Engineer: The target is the lysozyme inhibitor LprI-like N-terminal domain-containing protein from Acetobacter okinawensis.

Target sequence: MSTGDAAQGVNYAMIACMTHEDTQQDKQLNQAYKATMSRLGPAQKTALRESERAWIKNRSAPCDKKLAGEDGQMAQVDAAGCHLDETINRIIFIENYK

Starting nanobody, numbered sequentially along the chain: QVQLQESGGGLVQAGGSLRLSCAASGSDFSIFSMDWDRQAPGKQRELVATIVLSYLINYADSVKGRFTISRDNAKNTVYLQMNSLKPEDTAVYYCNARVYQLGEGLVHYWGQGTQVTVSS

Predicted starting complex, target first:
């Protein structure tokens, strides 16, 4: 059973902030990808591209367990934090790709 | 190429309910974030509800507690359940998708819109 929305005003503001941050992290992710791609040779470009395609497809899976068996906005906040952390970790991976 | 098709709009009395649907085609829906926007005559387009990827959900203050967004990835469809409708909810409702595409960044696709009219 989901929690009542009227009692969760703070959580709505937090979710909105996290939604905005998610968009900014996607921008940084693409910037890192383009910058790294510009310094790689052809074989490395192909490998990174395929790695990023696979990562995008499975991006949500590590964090979906935060929602399993739970309802309400706090589970969403936890999942959003997990998604943001996974994106940040991926940015670092891309930036250090050799 | 992604194409979006809205449905479920119409005329309804104040206090009534409608359920909007937005069917997506042409790509893997599971990697999309989905929004419902609306635009009333003479007003700016405003975000009504969003579902980011898995289940991060947000609403405009004016619809909280009355509208519910949901998605069915198996059917490539996002829904907007609208309850306790008010004349102020009268607008064209647009579905749009946001997706991260390698090299291009965040890309938006928009539907054509469906009219919702709430009479007093």
């Amino acid at each position: 059973m989901s929690t009542g929305d009227a009692a969760q005003g703070v959580n709505y503001a937090m979710i909105a902030c996290m939604t905005h941050e998610d968009t900014q992290q996607d921008k940084q992710l693409n910037q890192a990808y383009k910058a790294t791609m510009s310094r790689l040779g052809p074989a490395q470009k192909t490998a990174l591209r395929e790695s990023e395609r696979a990562w995008i497809k499975n991006r949500s899976a590590p964090c979906d367990k935060k929602l399993a068996g739970e309802d309400g906005q706090m589970a969403q906040v936890d999942a959003a934090g997990c998604h943001l952390d996974e994106t940040i970790n991926r940015i670092i991976f891309i930036e250090n790709y050799k | 190429q992604v194409q979006l098709q809205e449905s479920g709009g119409g005329l309804v009395q104040a206090g009534g309910s409608l359920r909007l649907s937005c069917a997506a085609s042409g790509s893997d829906f599971s990697i999309f974030s989905m929004d419902w926007d609306r635009q009333a005559p003479g007003k700016q387009r405003e975000l009504v509800a969003t579902i980011v990827l898995s289940y991060l959900i947000n609403y405009a203050d004016s619809v909280k507690g009355r509208f519910t967004i949901s998605r069915d990835n198996a059917k490539n469809t996002v829904y907007l359940q609208m309850n306790s409708l008010k004349p102020e909810d009268t607008a064209v409702y647009y579905c749009n998708a946001r997706v991260y595409q390698l090299g291009e960044g965040l890309v938006h696709y928009w539907g054509q819109g469906t009219q919702v009219t709430v009479s007093s």

Analyst: All structures and binding outcomes here are computed predictions, with no experiment behind them.

Engineer: Say whether Tyr55Ser, in the binder's CDR2, hurts or helps binding.

Analyst: Neither, by prediction. The tyrosine rests against the target's Leu67, whereas serine hydrogen-bonds to the target's Asp64. A polar contact may make up for the lost hydrophobic one. The starting design remains the parent, the best so far, on which the next round builds.

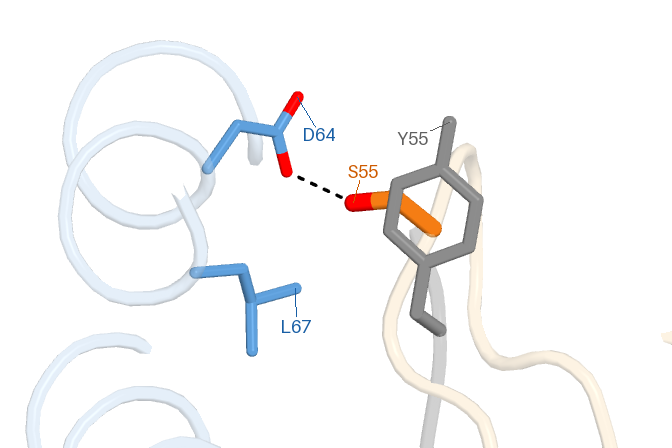
Tyr55Ser near the target's Asp64 and Leu67, with the old side chain gray, the new one orange and target residues blue. Throughout, dashed lines are the polar contacts of just the one model drawn; the text goes by what most predictions agree on, which may be fewer bonds.

Engineer: Does Leu102Tyr, in CDR3, help or hurt?

Analyst: It is predicted to hurt badly. Leucine nestles among the target's Tyr33, Arg49, Glu52 and Ile56, and with tyrosine there is no reliable docking arrangement. The site may suit a compact, branched side chain better than a long, rigid ring. Leucine stays.

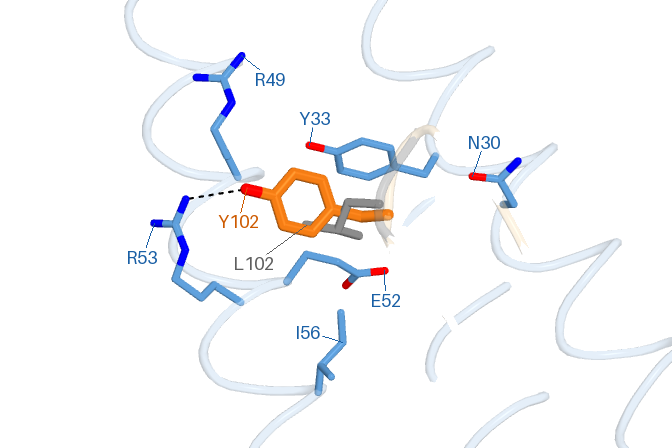
Leu102Tyr with the target's Tyr33, Arg49, Glu52 and Ile56.

Engineer: Does Asn58Ser, in CDR2, make a better or a worse binder?

Analyst: Neither; predicted binding stays comparable. Asparagine touches the target's Ile15, while serine finds no lasting partner. Elsewhere, the binder's Val52 meets the target's Thr19, which may offset the loss. The parent is unchanged.

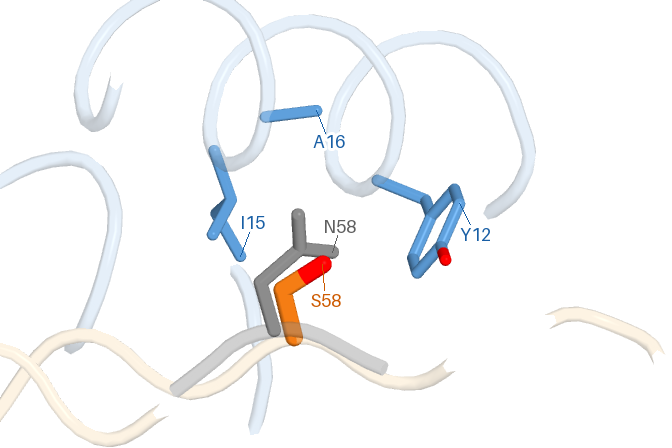
Asn58Ser near the target's Tyr12, Ile15 and Ala16.

Engineer: Does Tyr100Asn, in CDR3, push affinity up or down?

Analyst: Down, in the prediction. Tyrosine lies against the target's Asp26, Leu29, Asn30 and Ile56 and hydrogen-bonds to Asn30. With asparagine, the binder cannot be placed with confidence. A small amide can form hydrogen bonds but probably cannot replace the ring's broad surface, so tyrosine is kept.

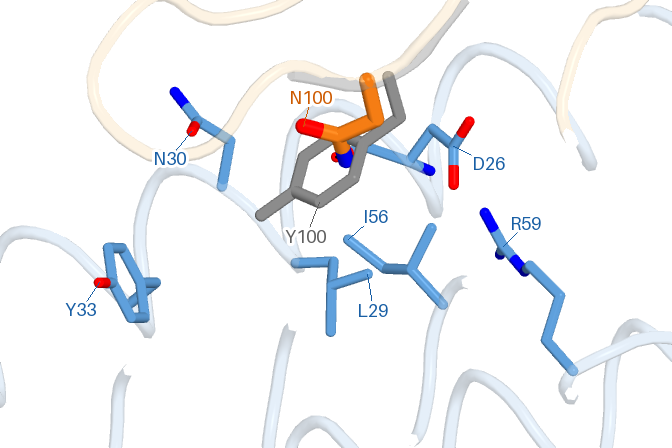
Tyr100Asn with the target's Asp26, Leu29, Asn30 and Ile56.

Engineer: Compare the CDR2 variant Leu56Phe with the parent: which binds more tightly?

Analyst: Neither; they look equivalent as modelled. Leucine reaches the target's Ile15, Thr19 and Ala80. Phenylalanine keeps only Ile15, and the binder's Asn58 loses its own contact with that residue. The thinner contacts carry no evident cost, perhaps because either hydrophobic side chain will do. The mutation is not adopted.

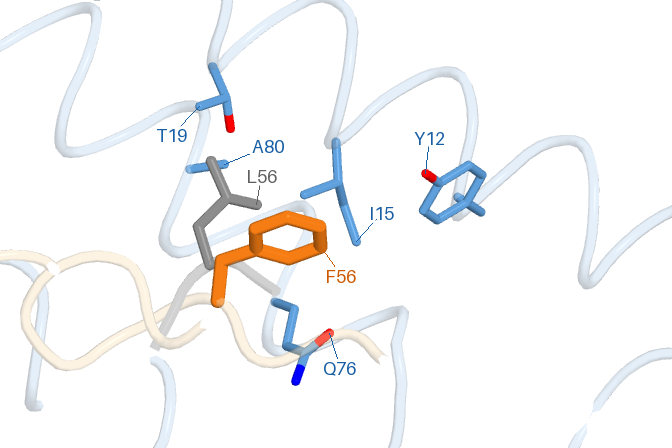
Leu56Phe with the target's Ile15, Thr19 and Ala80.

Engineer: Is binding preserved, improved or reduced after Gln101Glu, in CDR3?

Analyst: Preserved, according to the prediction. Glutamine and glutamate both just graze the target's Asn30, so the added negative charge seems to have little to act on. The parent stands.

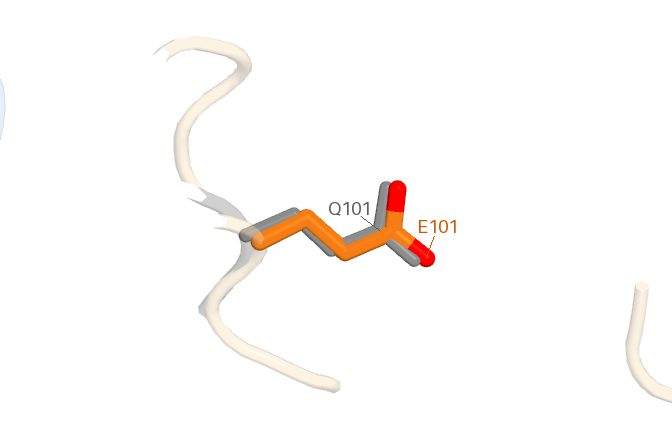
Gln101Glu, with no target residue close enough to be drawn.

Engineer: Say whether Tyr55Trp hurts or helps.

Analyst: Neither is expected. The larger ring keeps the target's Leu67 and extends to its Ala79, while the binder's Asn58 lets go of the target's Ile15. There appears to be room for extra bulk at this CDR2 position but no net reward, and tyrosine remains.

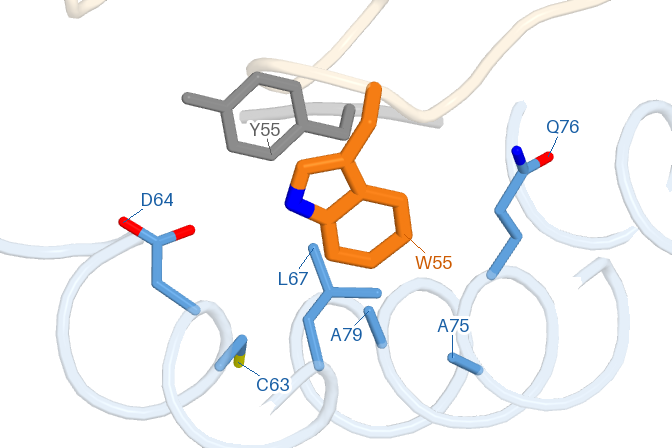
Tyr55Trp with the target's Asp64, Leu67 and Ala79.

Engineer: Does Leu106Thr, in CDR3, help or hurt?

Analyst: It helps predicted binding. Leucine only brushes the target's Thr23 and Asp26, and threonine only brushes Asp26, so the contacts do not explain the gain. A smaller, more polar side chain may sit more comfortably beside this polar stretch of helix. This variant becomes the parent.

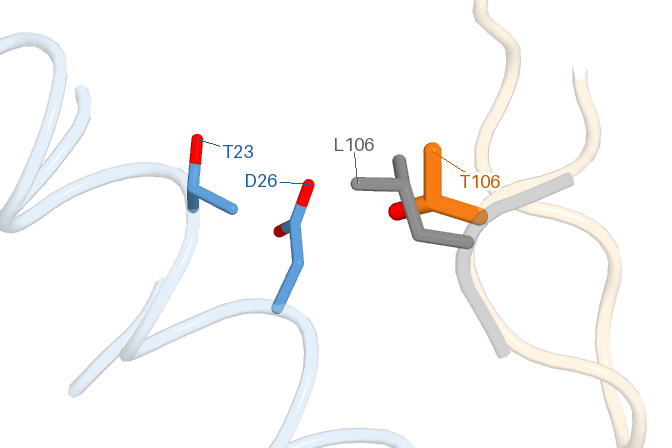
Leu106Thr near the target's Thr23 and Asp26.

Engineer: With that parent, does Tyr55Phe make a better or a worse binder?

Analyst: A comparable one, as computed. In this parent, tyrosine lies against the target's Leu67, Ala79, Ala80 and His83. Phenylalanine gives up Ala80, keeps the rest and adds the target's Ser60 and Cys63. The hydroxyl looks dispensable here, but removing it gains nothing, so the parent stays.

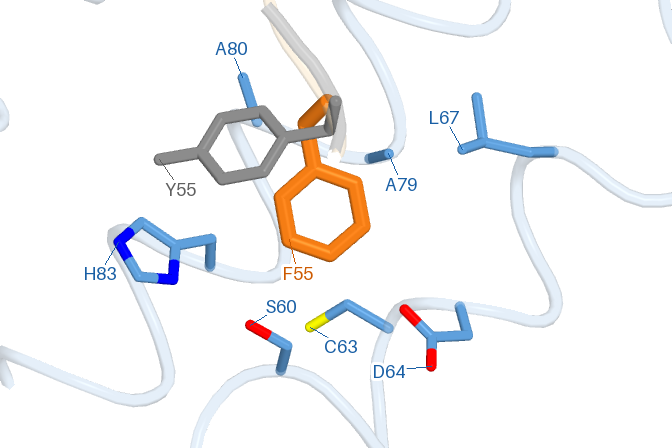
Tyr55Phe among the target's Ser60, Cys63, Leu67, Ala79, Ala80 and His83.

Engineer: Does Glu104Tyr, in CDR3, move affinity up or down?

Analyst: Neither direction, the prediction suggests. Both side chains make only glancing contact with the target's Asn30. Tolerance of such different chemistry suggests a position facing mostly solvent. Glutamate is retained.

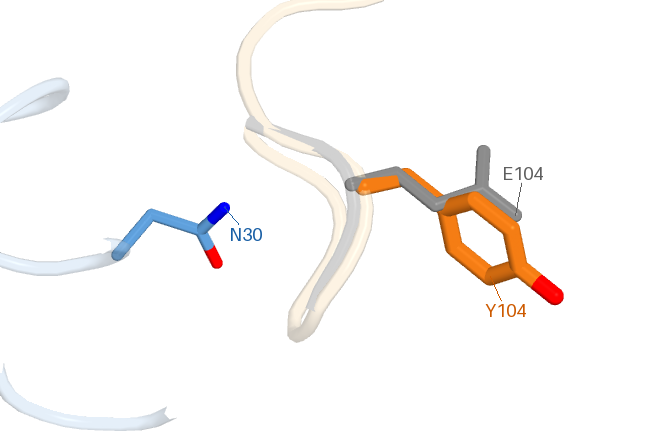
Glu104Tyr near the target's Asn30.

Engineer: Compare Leu102Tyr, now alongside Thr106, with the parent: which binds more tightly?

Analyst: The parent is predicted to. Like leucine, tyrosine contacts the target's Tyr33, Arg49 and Glu52, but it trades Ile56 for Arg53, with which it also forms a hydrogen bond. Meanwhile the binder's Tyr100 loses its hydrogen bond to the target's Asn30. The ring seems to fit only at the expense of the surrounding loop, and leucine stays again.

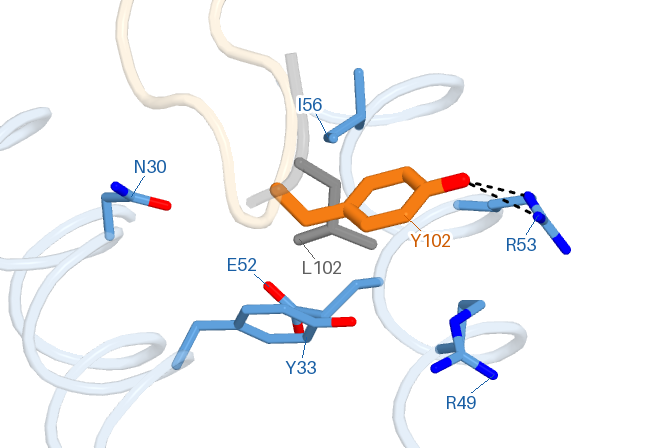
Leu102Tyr with the target's Asn30, Tyr33, Arg49, Glu52, Arg53 and Ile56.

Engineer: Is binding preserved, improved or reduced with Ser54Ala, in CDR2?

Analyst: Predicted binding is preserved. Serine's hydrogen bond to the target's Asp64 disappears, and alanine has no stable contact. However, the binder's Tyr55 now bonds to that aspartate, while its Val52 and Leu53 meet the target's Thr19 and Asp22, respectively. The neighbors apparently compensate. The parent keeps serine.

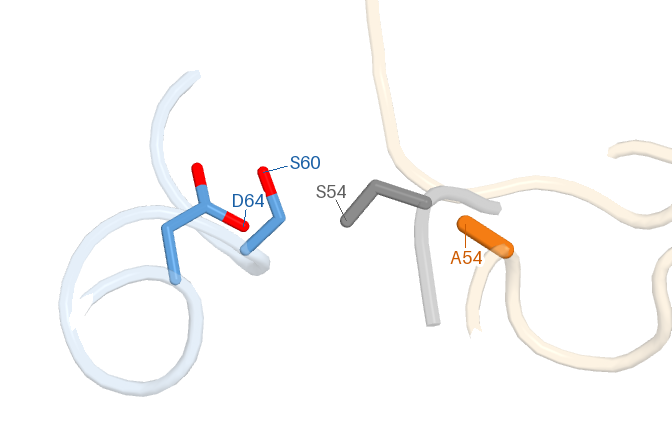
Ser54Ala near the target's Ser60 and Asp64.

Engineer: Say whether Asn58Lys hurts or helps.

Analyst: It is predicted to help. Asparagine only skims the target's Ala16 in this parent, and lysine holds no consistent contact. The changes lie elsewhere: the binder's Arg98 forms a salt bridge with the target's Asp22, and the binder's Val52 settles against the same aspartate, although its Leu56 leaves the target's Ala80. The benefit is probably indirect, through that charge pair. Lys58 joins Thr106 in the new parent.

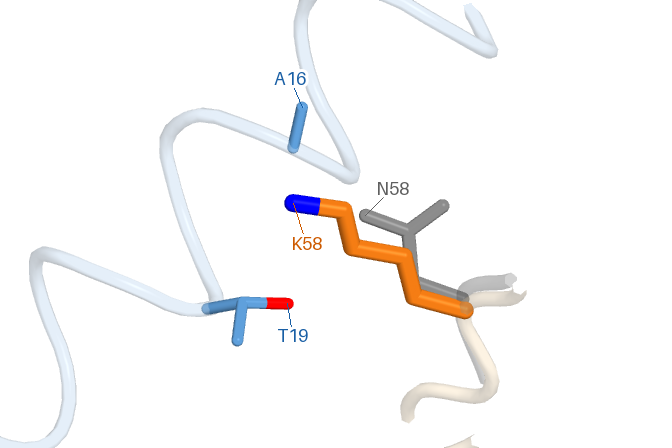
Asn58Lys near the target's Ala16 and Thr19.

Engineer: Does Gly105Thr, in CDR3, help or hurt?

Analyst: It hurts severely in the prediction. Glycine scarcely meets the target's Asn30, yet the threonine variant has no dependable bound position. Glycine can adopt backbone angles that a beta-branched residue resists, so the loop may need it to hold its shape. The mutation is dropped.

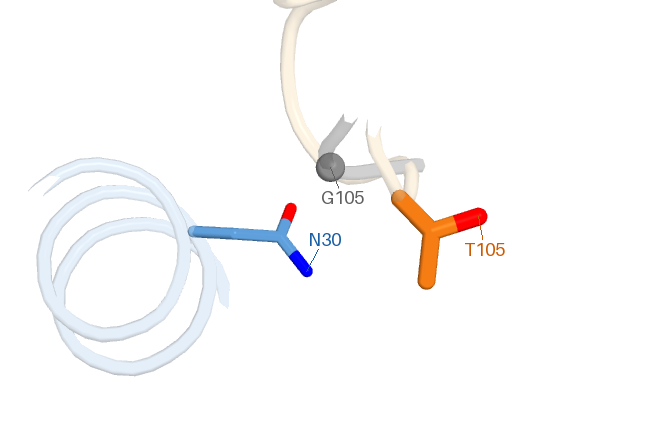
Gly105Thr near the target's Asn30.

Engineer: Does Tyr100His give a better or a worse binder?

Analyst: A much worse one, by prediction. Histidine still touches the target's Leu29, Asn30 and Ile56, but loses Asp26 and tyrosine's hydrogen bonding to Asn30, including to its backbone. The binder's Val52 and Arg98 also lose hold of the target's Asp22. As with asparagine, a shorter side chain seems unable to match tyrosine's reach and coverage. Tyrosine stays.

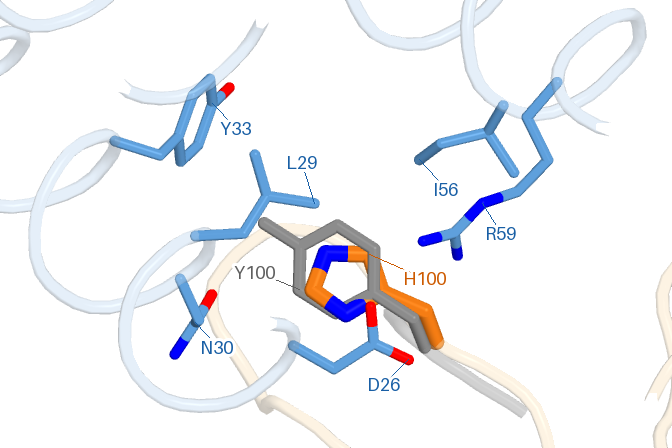
Tyr100His with the target's Asp26, Leu29, Asn30 and Ile56.

Engineer: Does Leu53Pro, in CDR2, push affinity up or down?

Analyst: Predicted affinity goes sharply down. Leucine lightly touches the target's Arg59, Ser60 and His83; proline makes no lasting contact, and the binder shifts. Its Ser54 gains contact with the target's Ser60 and its Thr106 hydrogen-bonds to the target's Asp26. But the binder's Val52 leaves the target's Asp22, and its Tyr55 leaves the target's Ala79 and Ala80. Proline's constrained backbone may distort CDR2. The parent is kept.

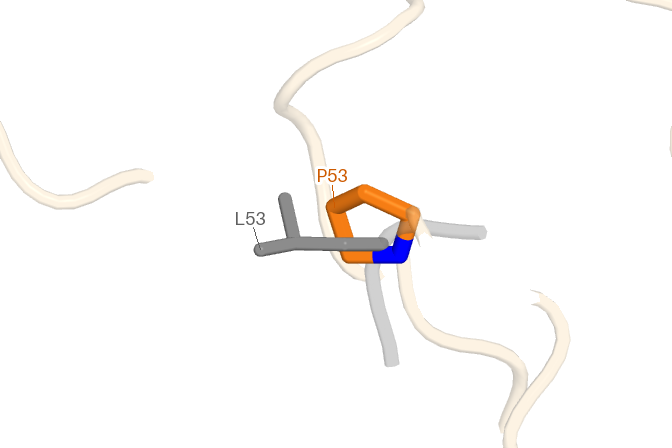
Leu53Pro, with the old binder laid onto the new pose and no target residue close enough to be drawn.

Engineer: Compare the CDR3 variant Gly103Pro with the parent: which binds more tightly?

Analyst: The parent, by a wide predicted margin. Glycine's backbone hydrogen-bonds to the target's Asn30. Proline, which lacks an amide hydrogen and restricts the backbone, loses that contact, and the binder moves. The binder's Ser54, Ile57 and Arg98 lose their polar links to the target's Asp64, Gln76 and Asp22, respectively. Its Leu53 gains the target's His83, and its Leu56 the target's Asp22 and Ala80, apparently too little to compensate. Glycine remains.

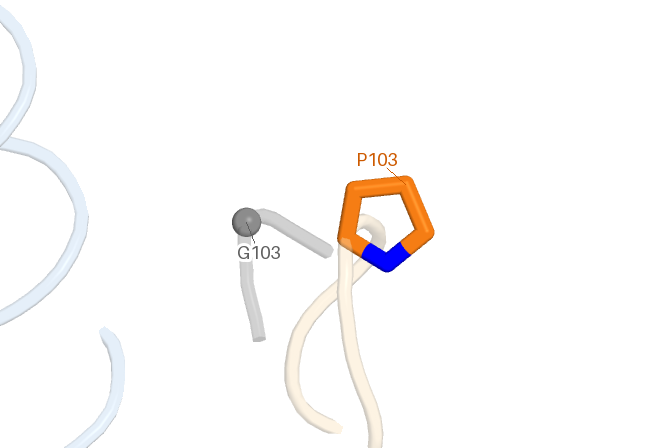
Gly103Pro, with the old binder laid onto the new pose and no target residue near enough to show.

Engineer: Is binding preserved, improved or reduced following Thr106Tyr?

Analyst: Greatly reduced, as predicted. Threonine just brushes the target's Thr23 and Asp26, while tyrosine leaves the docking unresolved. With threonine ahead of leucine and tyrosine far behind threonine, this CDR3 position seems to have little room for bulk. Threonine is retained.

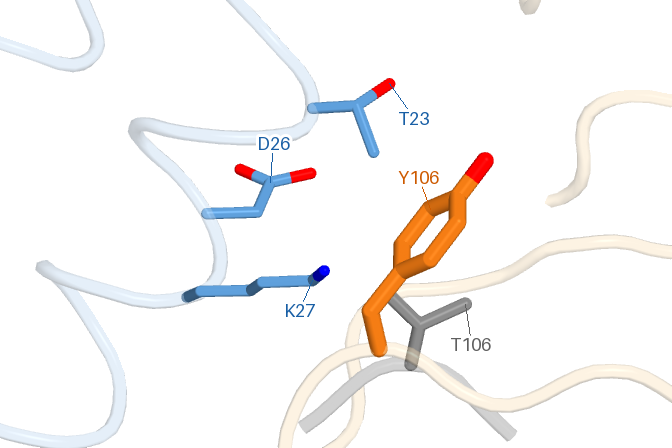
Thr106Tyr near the target's Thr23, Asp26 and Lys27.

Engineer: Say whether Val107Lys, in CDR3, hurts or helps.

Analyst: It helps, in the prediction. Neither side chain has a steady partner on the target, but the binder settles differently. Its Thr50, Val52 and Leu53 gain contact with the target's Thr19, His83 and Ser60, respectively, while its Tyr55 leaves the target's Ala79 and Ala80. The new seating may account for the gain, though the contacts do not show why lysine brings it about. The mutation is carried forward.

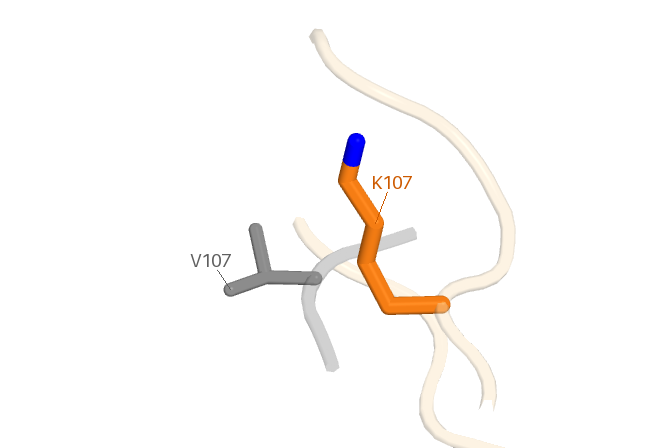
Val107Lys, with no target residue close enough to be drawn.

Engineer: Which design is best overall?

Analyst: The one carrying Asn58Lys/Leu106Thr/Val107Lys. It is predicted to bind far better than the starting nanobody, and its interface is modelled with confidence.

Final sequence: QVQLQESGGGLVQAGGSLRLSCAASGSDFSIFSMDWDRQAPGKQRELVATIVLSYLIKYADSVKGRFTISRDNAKNTVYLQMNSLKPEDTAVYYCNARVYQLGEGTKHYWGQGTQVTVSS

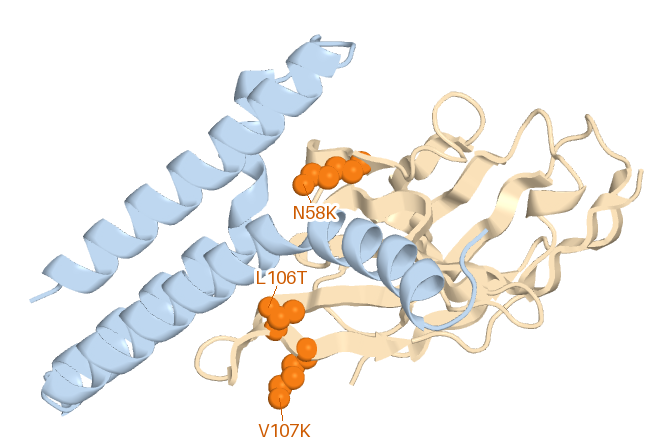
The whole final complex, with the target pale blue, the binder pale orange and side chains that differ from the start as orange spheres.

Engineer: What does this target want from a binder?

Analyst: The predictions favor a firm CDR3 hold on its helices. That means tyrosine at binder position 100, covering the target's Asp26, Leu29, Asn30 and Ile56 and bonding to Asn30, and leucine at 102, among the target's Tyr33, Arg49, Glu52 and Ile56. They favor glycine at binder positions 103 and 105, probably for loop shape, with the backbone of 103 also bonding to the target's Asn30. The binder's Arg98 adds a salt bridge to the target's Asp22, though it was never varied itself.

CDR2 covers the neighboring surface. The binder's Tyr55 and Leu56 flank the target's His83, its Ser54 bonds to the target's Asp64, and its Ile57 backbone bonds to the target's Gln76. Binder positions 54 to 56 tolerate the replacements tried without improving, as do 101 and 104 in CDR3. Outside these loops, the binder's Ile31 meets the target's Ile56 and Lys57, and its framework residues Glu46 and Leu47 meet the target's Ile15.

The predicted gains come from binder positions that had little direct contact when changed: a small polar threonine at 106 and lysines at 58 and 107. Only in the final model does Lys58 lie against the target's Met18 and bond to its backbone. The predictions argue against shortening the binder's Tyr100, putting tyrosine at 102 or 106, replacing Gly105 with threonine, and placing proline at 53 or 103.